A nanobody against exo-alpha-sialidase

The target is exo-alpha-sialidase from a Chloroflexota bacterium: MRFGTTYFVTAYGTTPDGGRGYVFRSSDGGATWGYAAGIPDAALSVAFVTASRWLQVIVPGQSLETTGAGKTWHLDASDYSQAAPITPEVVFGDASTGYATVRGSIQRTEDGGAHWIMIHTPGVSQPG

The starting nanobody binder, numbered sequentially along its chain: QVKLEESGGGLVQAGRSLRLSCAASEHTSNIDYMGWFRQAPGKERESVAVILWDNGSTSYADSVKGRFTISRDNAKKTLYLQMNSLKPEDTAVYYCAANLGGKGGFDSWGQGTQVTVSS

Predicted structure:
């Protein structure tokens, strides 16, 4: 994820105690990278809303949130829900607007992840 | 194999209390977060309360705020739900669920315990 010349990536490793997730940050356009923070749910991607605010969407109806670039994490209520038994992919285009996708359904938030609405998706049809 | 075992459900009159327990198996090495969910007949399963295991941060459904309290005992690997001022609308099967470090999200679920609140 990119905010000007600041980049974030997630990396995952295993230990005797189970999986771990890490965020690394570059402040020089990806030339060098340093450790930034640990991740509360190692099996989930991190949605980077701003350089300091990150989410992991937990289905049903919860998010893990940091507002301090991973220093601490808190639970946040969210009205996000989905029928599929897998976690969504979540991407934010700015601090307010984001999209969650799972199996061809798309939901949008315009308030940073607290409220989500279903976007009408045309039926996916195979070309040819 | 990881198991979640709920207990404490039953039939109770409105206005009274119940305490649910959920024990994670002893060989569980990681708990990232756990929660209680419920499903009434003909309704979708809904989140009731969730707790982050390491720092104790909680979230509650609006319908139970002020009446229900989620808590945990890390030494016993046990999750609790104190349910006060019960209402007939709280009637449901209650499920314990956890993220135990596998597939992300609530990846482990108990079999459920029935709570029935009579008016």
């Amino acid at each position: 994820m990119r905010f000007g010349t600041t980049y974030f990536v997630t990396a995952y490793g295993t230990t005797p105690d189970g999986g771990r997730g890490y965020v690394f940050r570059s402040s020089d356009g990806g030339a060098t990278w340093g450790y930034a923070a640990g991740i509360p749910d190692a099996a989930l991607s991190v949605a980077f809303v701003t350089a300091s605010r990150w989410l992991q969407v937990i289905v049903p109806g919860q998010s893990l949130e940091t507002t301090g670039a991973g220093k601490t994490w808190h639970l946040d209520a969210s009205d996000y829900s989905q029928a599929a038994p897998i976690t969504p992919e979540v991407v934010f285009g700015d601090a307010s607007t984001g999209y969650a996708t799972v199996r061809g359904s798309i939901q949008r938030t315009e308030d940073g992840g607290a409220h989500w609405i279903m976007i009408h998706t045309p039926g996916v049809s195979q070309p040819g | 194999q990881v198991k979640l075992e709920e207990s404490g459900g039953g039939l109770v009159q409105a206005g009274r209390s119940l305490r649910l327990s959920c024990a994670a198996s002893e060989h569980t090495s990681n708990i990232d977060y756990m929660g209680w969910f419920r499903q009434a007949p003909g309704k979708e399963r809904e989140s009731v309360a969730v707790i982050l295991w390491d720092n104790g941060s909680t979230s509650y459904a609006d319908s139970v705020k002020g009446r229900f309290t989620i808590s945990r005992d890390n030494a016993k690997k046990t999750l609790y739900l104190q349910m006060n001022s019960l209402k007939p609308e709280d009637t449901a099967v209650y499920y314990c669920a956890a993220n135990l470090g596998g597939k992300g999200g609530f990846d482990s679920w108990g079999q459920g315990t029935q709570v029935t609140v009579s008016s």

All structures and effects of sequence changes described here come from computer prediction, not measurement.

Design 1. If the binder is given Y33K and G105I, it is predicted to bind far worse than the starting sequence, our first baseline. Its Tyr33, in CDR1, hydrogen-bonds to target Asp41 and rests against Asp41, Ile58 and Leu64, while the backbone of Gly105, in CDR3, also bonds to Asp41. The variant has no reliable modelled placement, and the loss cannot be assigned to either change.

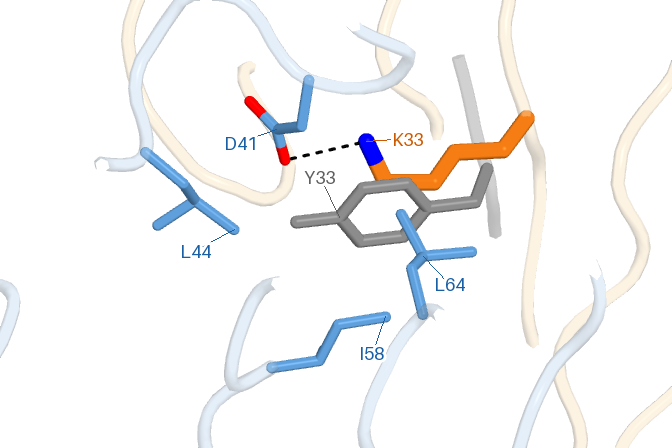
Y33K beside target Asp41, Ile58 and Leu64, with the old side chain gray, the new one orange and target residues blue. Only one of the repeated predictions is pictured each time, with dashes for its possible hydrogen bonds; only those that persist from model to model count as bonds in the text.

Design 2. If D32I and L52I are introduced, binding is predicted to improve. Binder Asp32, in CDR1, puts a negative charge near target Asp41, whereas isoleucine is neutral and just grazes target Pro40. In CDR2, Ile52 keeps leucine's contacts with target Leu64, His74 and Leu75. Relief of charge repulsion is a plausible explanation, though neither change is tested alone. Both enter the baseline.

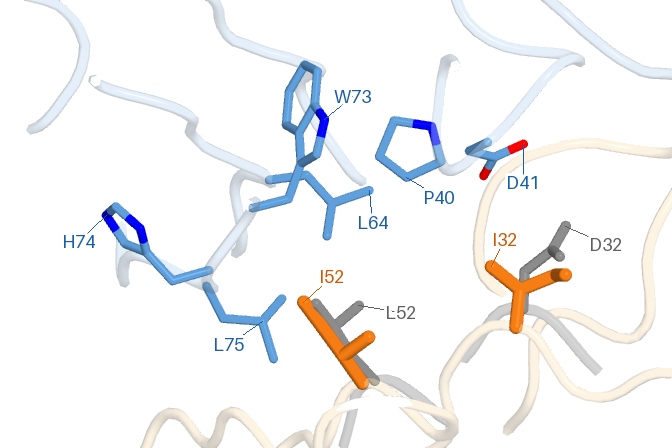
D32I and L52I with target Pro40, Asp41, Leu64, His74 and Leu75.

Design 3. For the N55T variant, the predicted strength of binding shrinks. Binder Asn55, in CDR2, hydrogen-bonds to the backbone of target Trp73, which threonine only brushes. Threonine is polar too, but its shorter side chain probably cannot reach that partner.

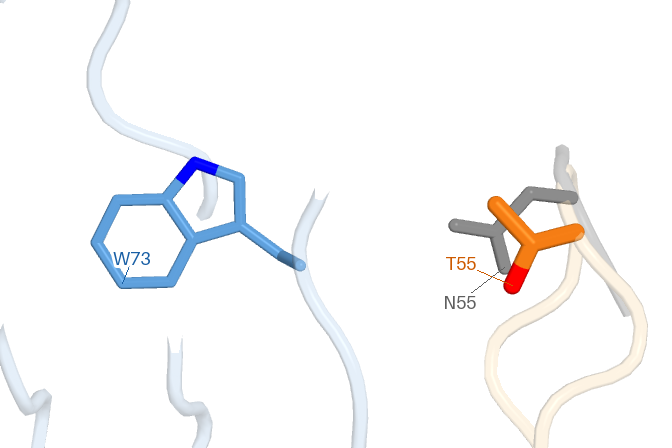
N55T beside target Trp73.

Design 4. With I51V, the binder is expected to bind about as well as the baseline. Both isoleucine and valine at this CDR2 position make only glancing contact with target Leu75, so removing a methyl group apparently costs little. Ile51 stays.

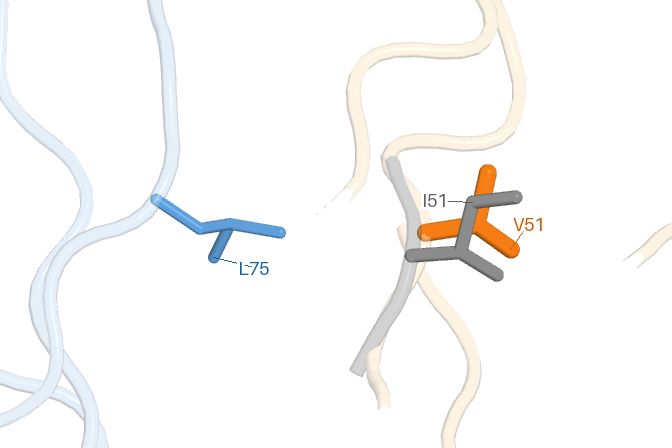
I51V beside target Leu75.

Design 5. If N99S is introduced into CDR3, binding is expected to improve. Serine keeps asparagine's hydrogen bond to target Asp41, and binder Ile32 now settles against Asp41 as well. The smaller side chain may let the loops fit more closely around this aspartate. Ser99 joins the baseline.

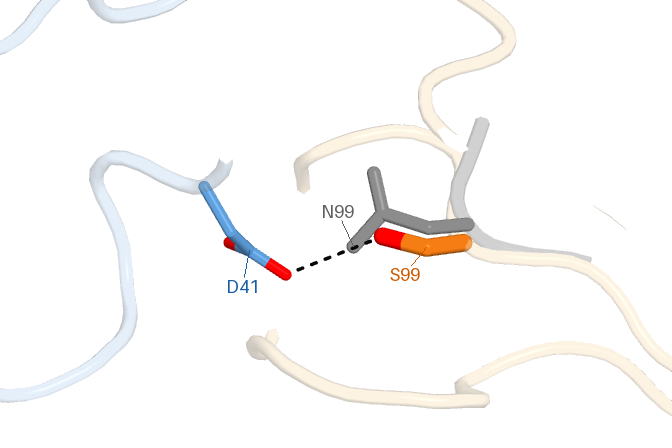
N99S beside target Asp41.

Design 6. For the variant with N55G and G105A, computed binding weakens. Binder Gly55 has no lasting contact to replace the bond to target Trp73. Binder Ala105 meets target Ile58 but loses glycine's backbone bond to Asp41. Either lost bond could matter, and the pair is dropped.

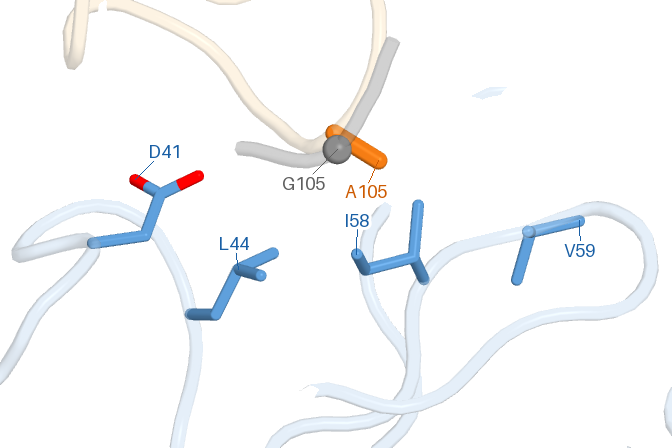
G105A among target Asp41, Leu44, Ile58 and Val59.

Design 7. Given Y33S and I52S, the binder is predicted to bind far worse. No dependable bound arrangement emerges. Serine is probably too small and polar to replace binder Tyr33 against target Ile58 and Leu64, or binder Ile52 against target Leu64, His74 and Leu75, but this design cannot separate the effects.

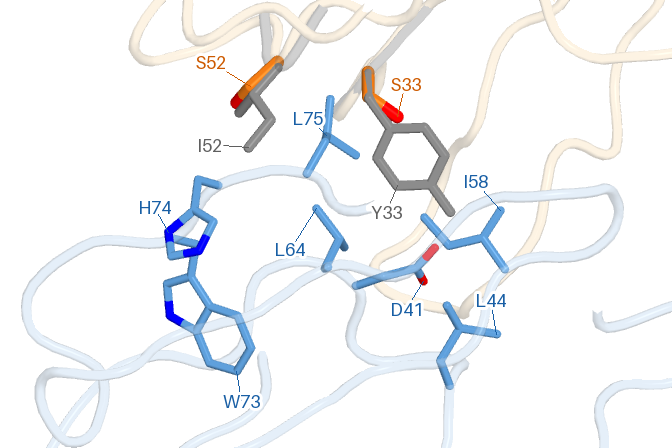
Y33S and I52S laid onto the baseline's pose, near target Asp41, Ile58, Leu64, His74 and Leu75.

Design 8. If Y33W is introduced, binding is predicted to weaken sharply, and the binder's position becomes uncertain. Tryptophan is aromatic, but it is bulkier than tyrosine and lacks the hydroxyl suited to target Asp41. A large ring alone seems insufficient here.

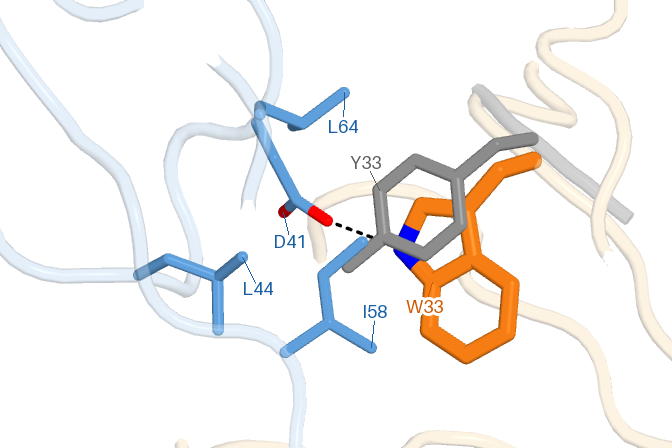
Y33W with target Asp41, Leu44, Ile58 and Leu64.

Design 9. For the variant with T58F and G105L, predicted binding falls steeply. Binder position 58, in CDR2, only skims target Leu75 with either residue. Binder Leu105 gains nonpolar contact with target Leu44 and Val59 but gives up the backbone bond to Asp41. As in design 6, a side chain here may displace the loop, although the accompanying change could also contribute.

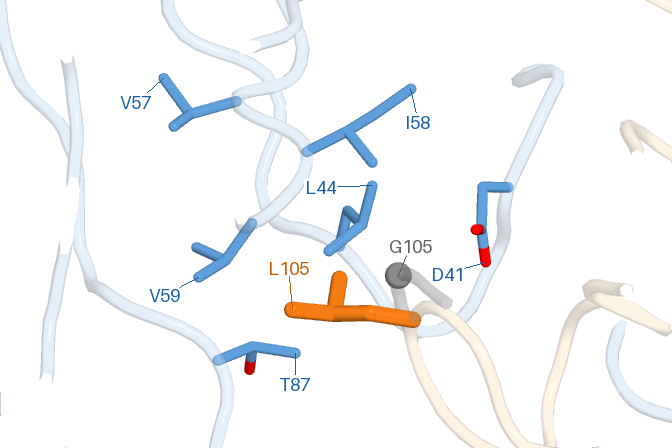
G105L among target Asp41, Leu44, Ile58 and Val59.

Design 10. If the binder is given I52V, it is predicted to bind worse. Valine still lies against target Leu75 but loses isoleucine's contacts with Leu64 and His74. The same trimming that seems harmless at binder position 51 appears to leave a gap at 52.

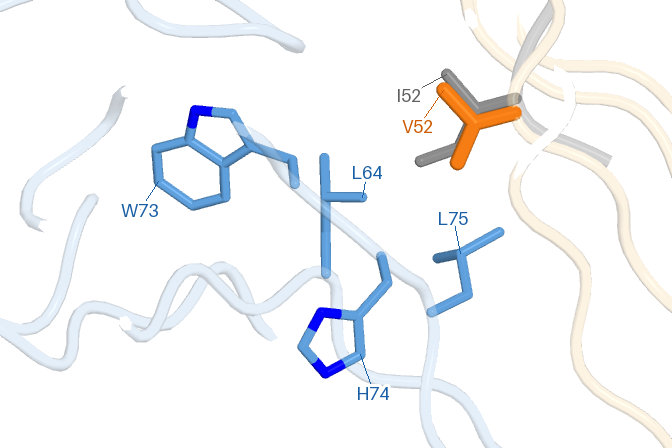
I52V with target Leu64, His74 and Leu75.

Design 11. With V50T in CDR2, binding is expected to stay about the same. Binder Val50 sits against target Gln62 and Leu75. Threonine, similar in shape, keeps touching Gln62 and adds a hydrogen bond to it, but loses Leu75. The gain and loss may cancel, and Val50 stays.

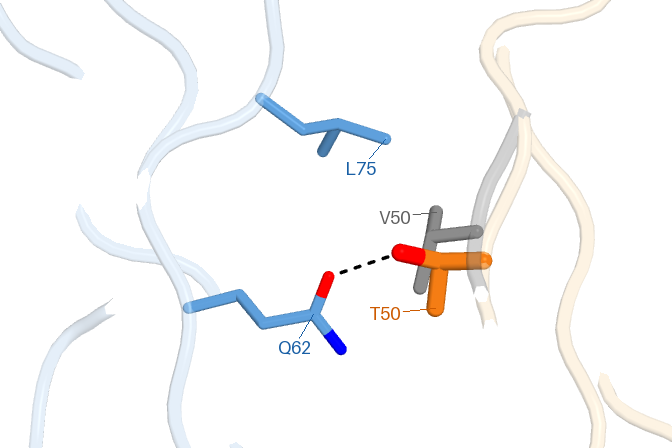
V50T with target Gln62 and Leu75.

Design 12. For the I32R variant, modelled binding weakens. Binder Ile32 contacts target Pro40 and Asp41; arginine keeps Asp41 and forms a salt bridge with it, but loses Pro40. The charge pair may not repay the lost nonpolar contact and the cost of immobilizing a long, well-hydrated side chain.

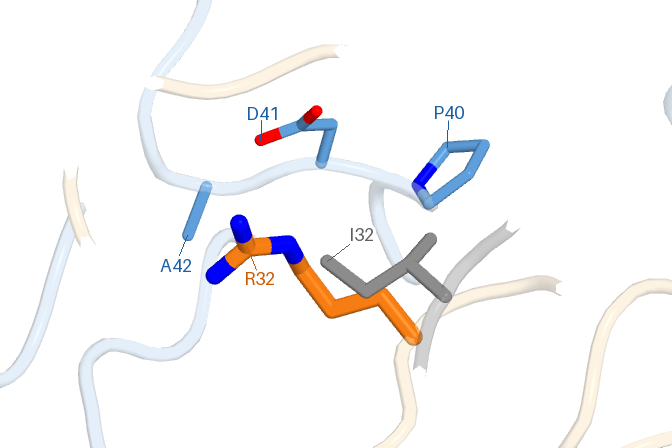
I32R with target Pro40, Asp41 and Ala42.

Design 13. Given Y33S alone, the binder is expected to bind far worse, with no trustworthy placement on the target. Serine has a hydroxyl, but probably lacks the reach to bond to target Asp41 while covering Ile58 and Leu64. This change is enough by itself to produce the kind of loss predicted in design 7.

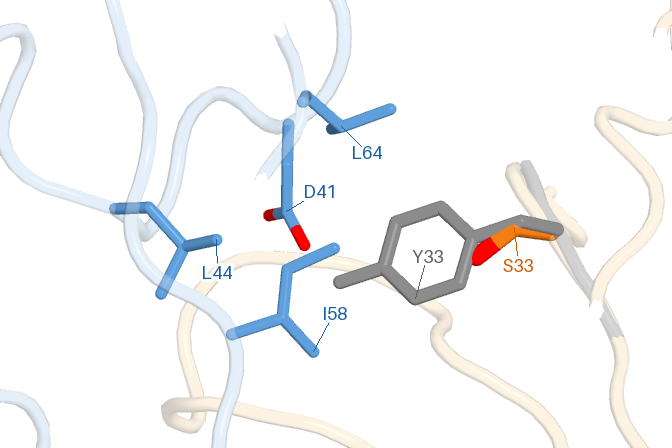
Y33S laid onto the baseline's pose, near target Asp41, Ile58 and Leu64.

Design 14. If Y33H is introduced, binding is predicted to weaken greatly, again without a well-defined complex. Histidine offers both a ring and hydrogen bonding, but it is shorter and more polar than tyrosine. It presumably cannot span target Asp41, Ile58 and Leu64 in the same way.

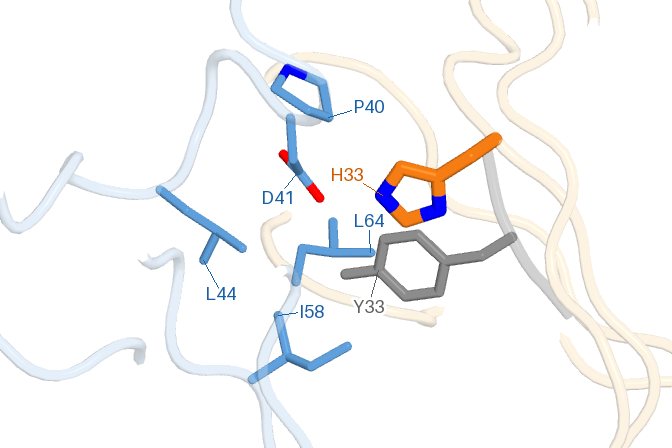
Y33H with target Pro40, Asp41, Ile58 and Leu64.

Design 15. For the G104S variant, the computed strength of binding shrinks. Binder Gly104, in CDR3, lightly touches target Asp41, Ala43, Leu44 and Thr87. Serine presses against Ile86 and Thr87, while neighboring binder Gly105 loses its backbone bond to Asp41. Glycine may permit a loop shape that this bond needs.

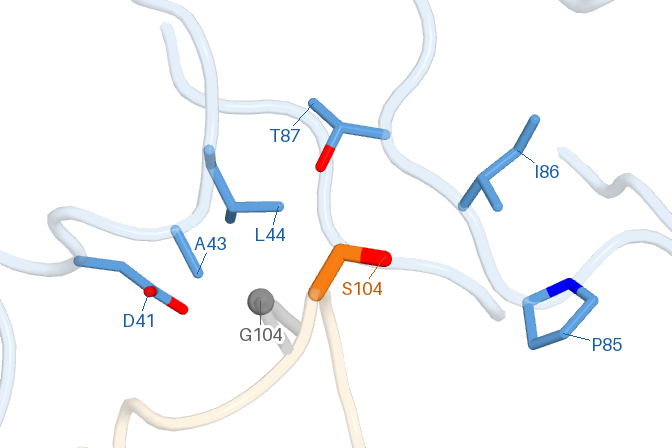
G104S among target Asp41, Ala43, Leu44, Ile86 and Thr87.

Design 16. If the binder is given Y33V, it is predicted to bind far worse. Of tyrosine's target partners, valine keeps only Ile58. Binder Phe106 gains a backbone-to-backbone bond with target Val59 and contact with Pro60, but binder Ile32, Ser99 and Gly105 all lose their hold on target Asp41. Tyr33 therefore seems to organize the surrounding contacts as well as making its own.

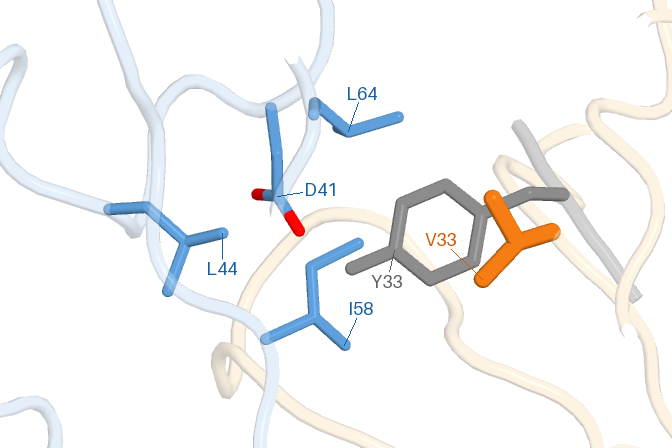
Y33V with target Asp41, Ile58 and Leu64.

Design 17. If S57V is introduced into CDR2, binding is expected to weaken. Binder Ser57, which initially bonded to the backbone of target Leu75, lies against His74 in the current baseline. Valine does the same, so the contacts do not explain the decline.

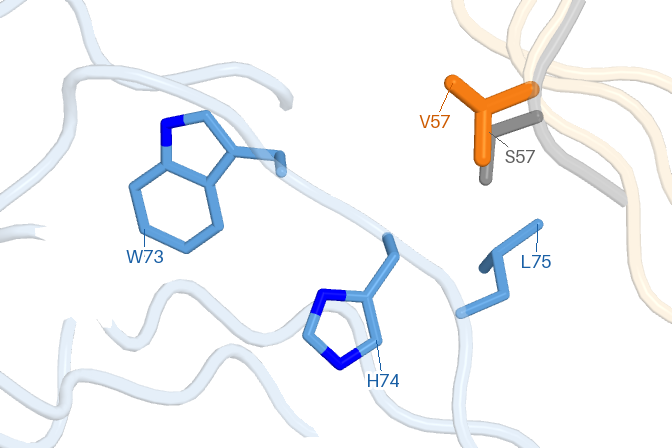
S57V with target Trp73, His74 and Leu75.

Design 18. For the S59L variant, the predicted strength of binding grows. Binder Ser59, in CDR2, began with a hydrogen bond to target Gln62 but now rests against Leu75. Leucine keeps that contact and extends along the target strand to Asp76 and Ala77, probably burying more surface. It is carried forward.

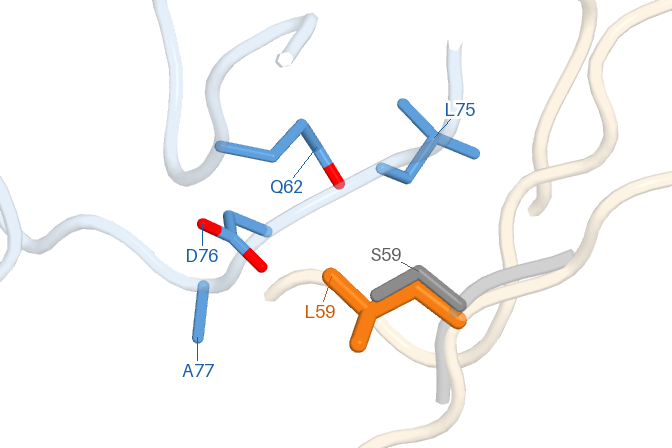
S59L with target Gln62, Leu75, Asp76 and Ala77.

The best design overall combines D32I, L52I, N99S and S59L, and is predicted to bind far better than the start, with a confidently modelled interface: QVKLEESGGGLVQAGRSLRLSCAASEHTSNIIYMGWFRQAPGKERESVAVIIWDNGSTLYADSVKGRFTISRDNAKKTLYLQMNSLKPEDTAVYYCAASLGGKGGFDSWGQGTQVTVSS

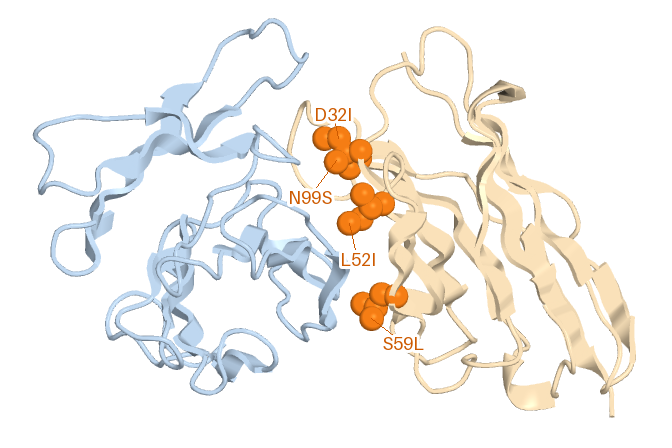
The final complex, with the target pale blue, the binder pale orange and side chains that differ from the start as orange spheres.

The predictions favor a binder that surrounds target Asp41 with neutral hydrogen-bonding groups: Tyr33, the small Ser99 and the backbone of Gly105. Tyr33 also covers target Ile58 and Leu64, and every replacement tried brings a large predicted loss. Beside it, nonpolar Ile32 is preferred to arginine, and an acidic residue is probably best avoided. Glycine is favored at binder position 104 and probably at 105, though the latter is never changed alone.

Along the target strand from His74 to Ala77, the predictions favor nonpolar side chains of sufficient reach, namely binder Ile52 and Leu59, with Asn55 bonding to the Trp73 backbone nearby and serine rather than valine at 57. Binder positions 50 and 51 tolerate the conservative changes tried. Binder Phe37 against target Pro60, Ser47 bonding to Gln62, and Phe106 against Ile58 and Gln62 complete the interface but remain untested. Above all, the predictions argue against gaining new contacts at the expense of the hydrogen bonds around target Asp41.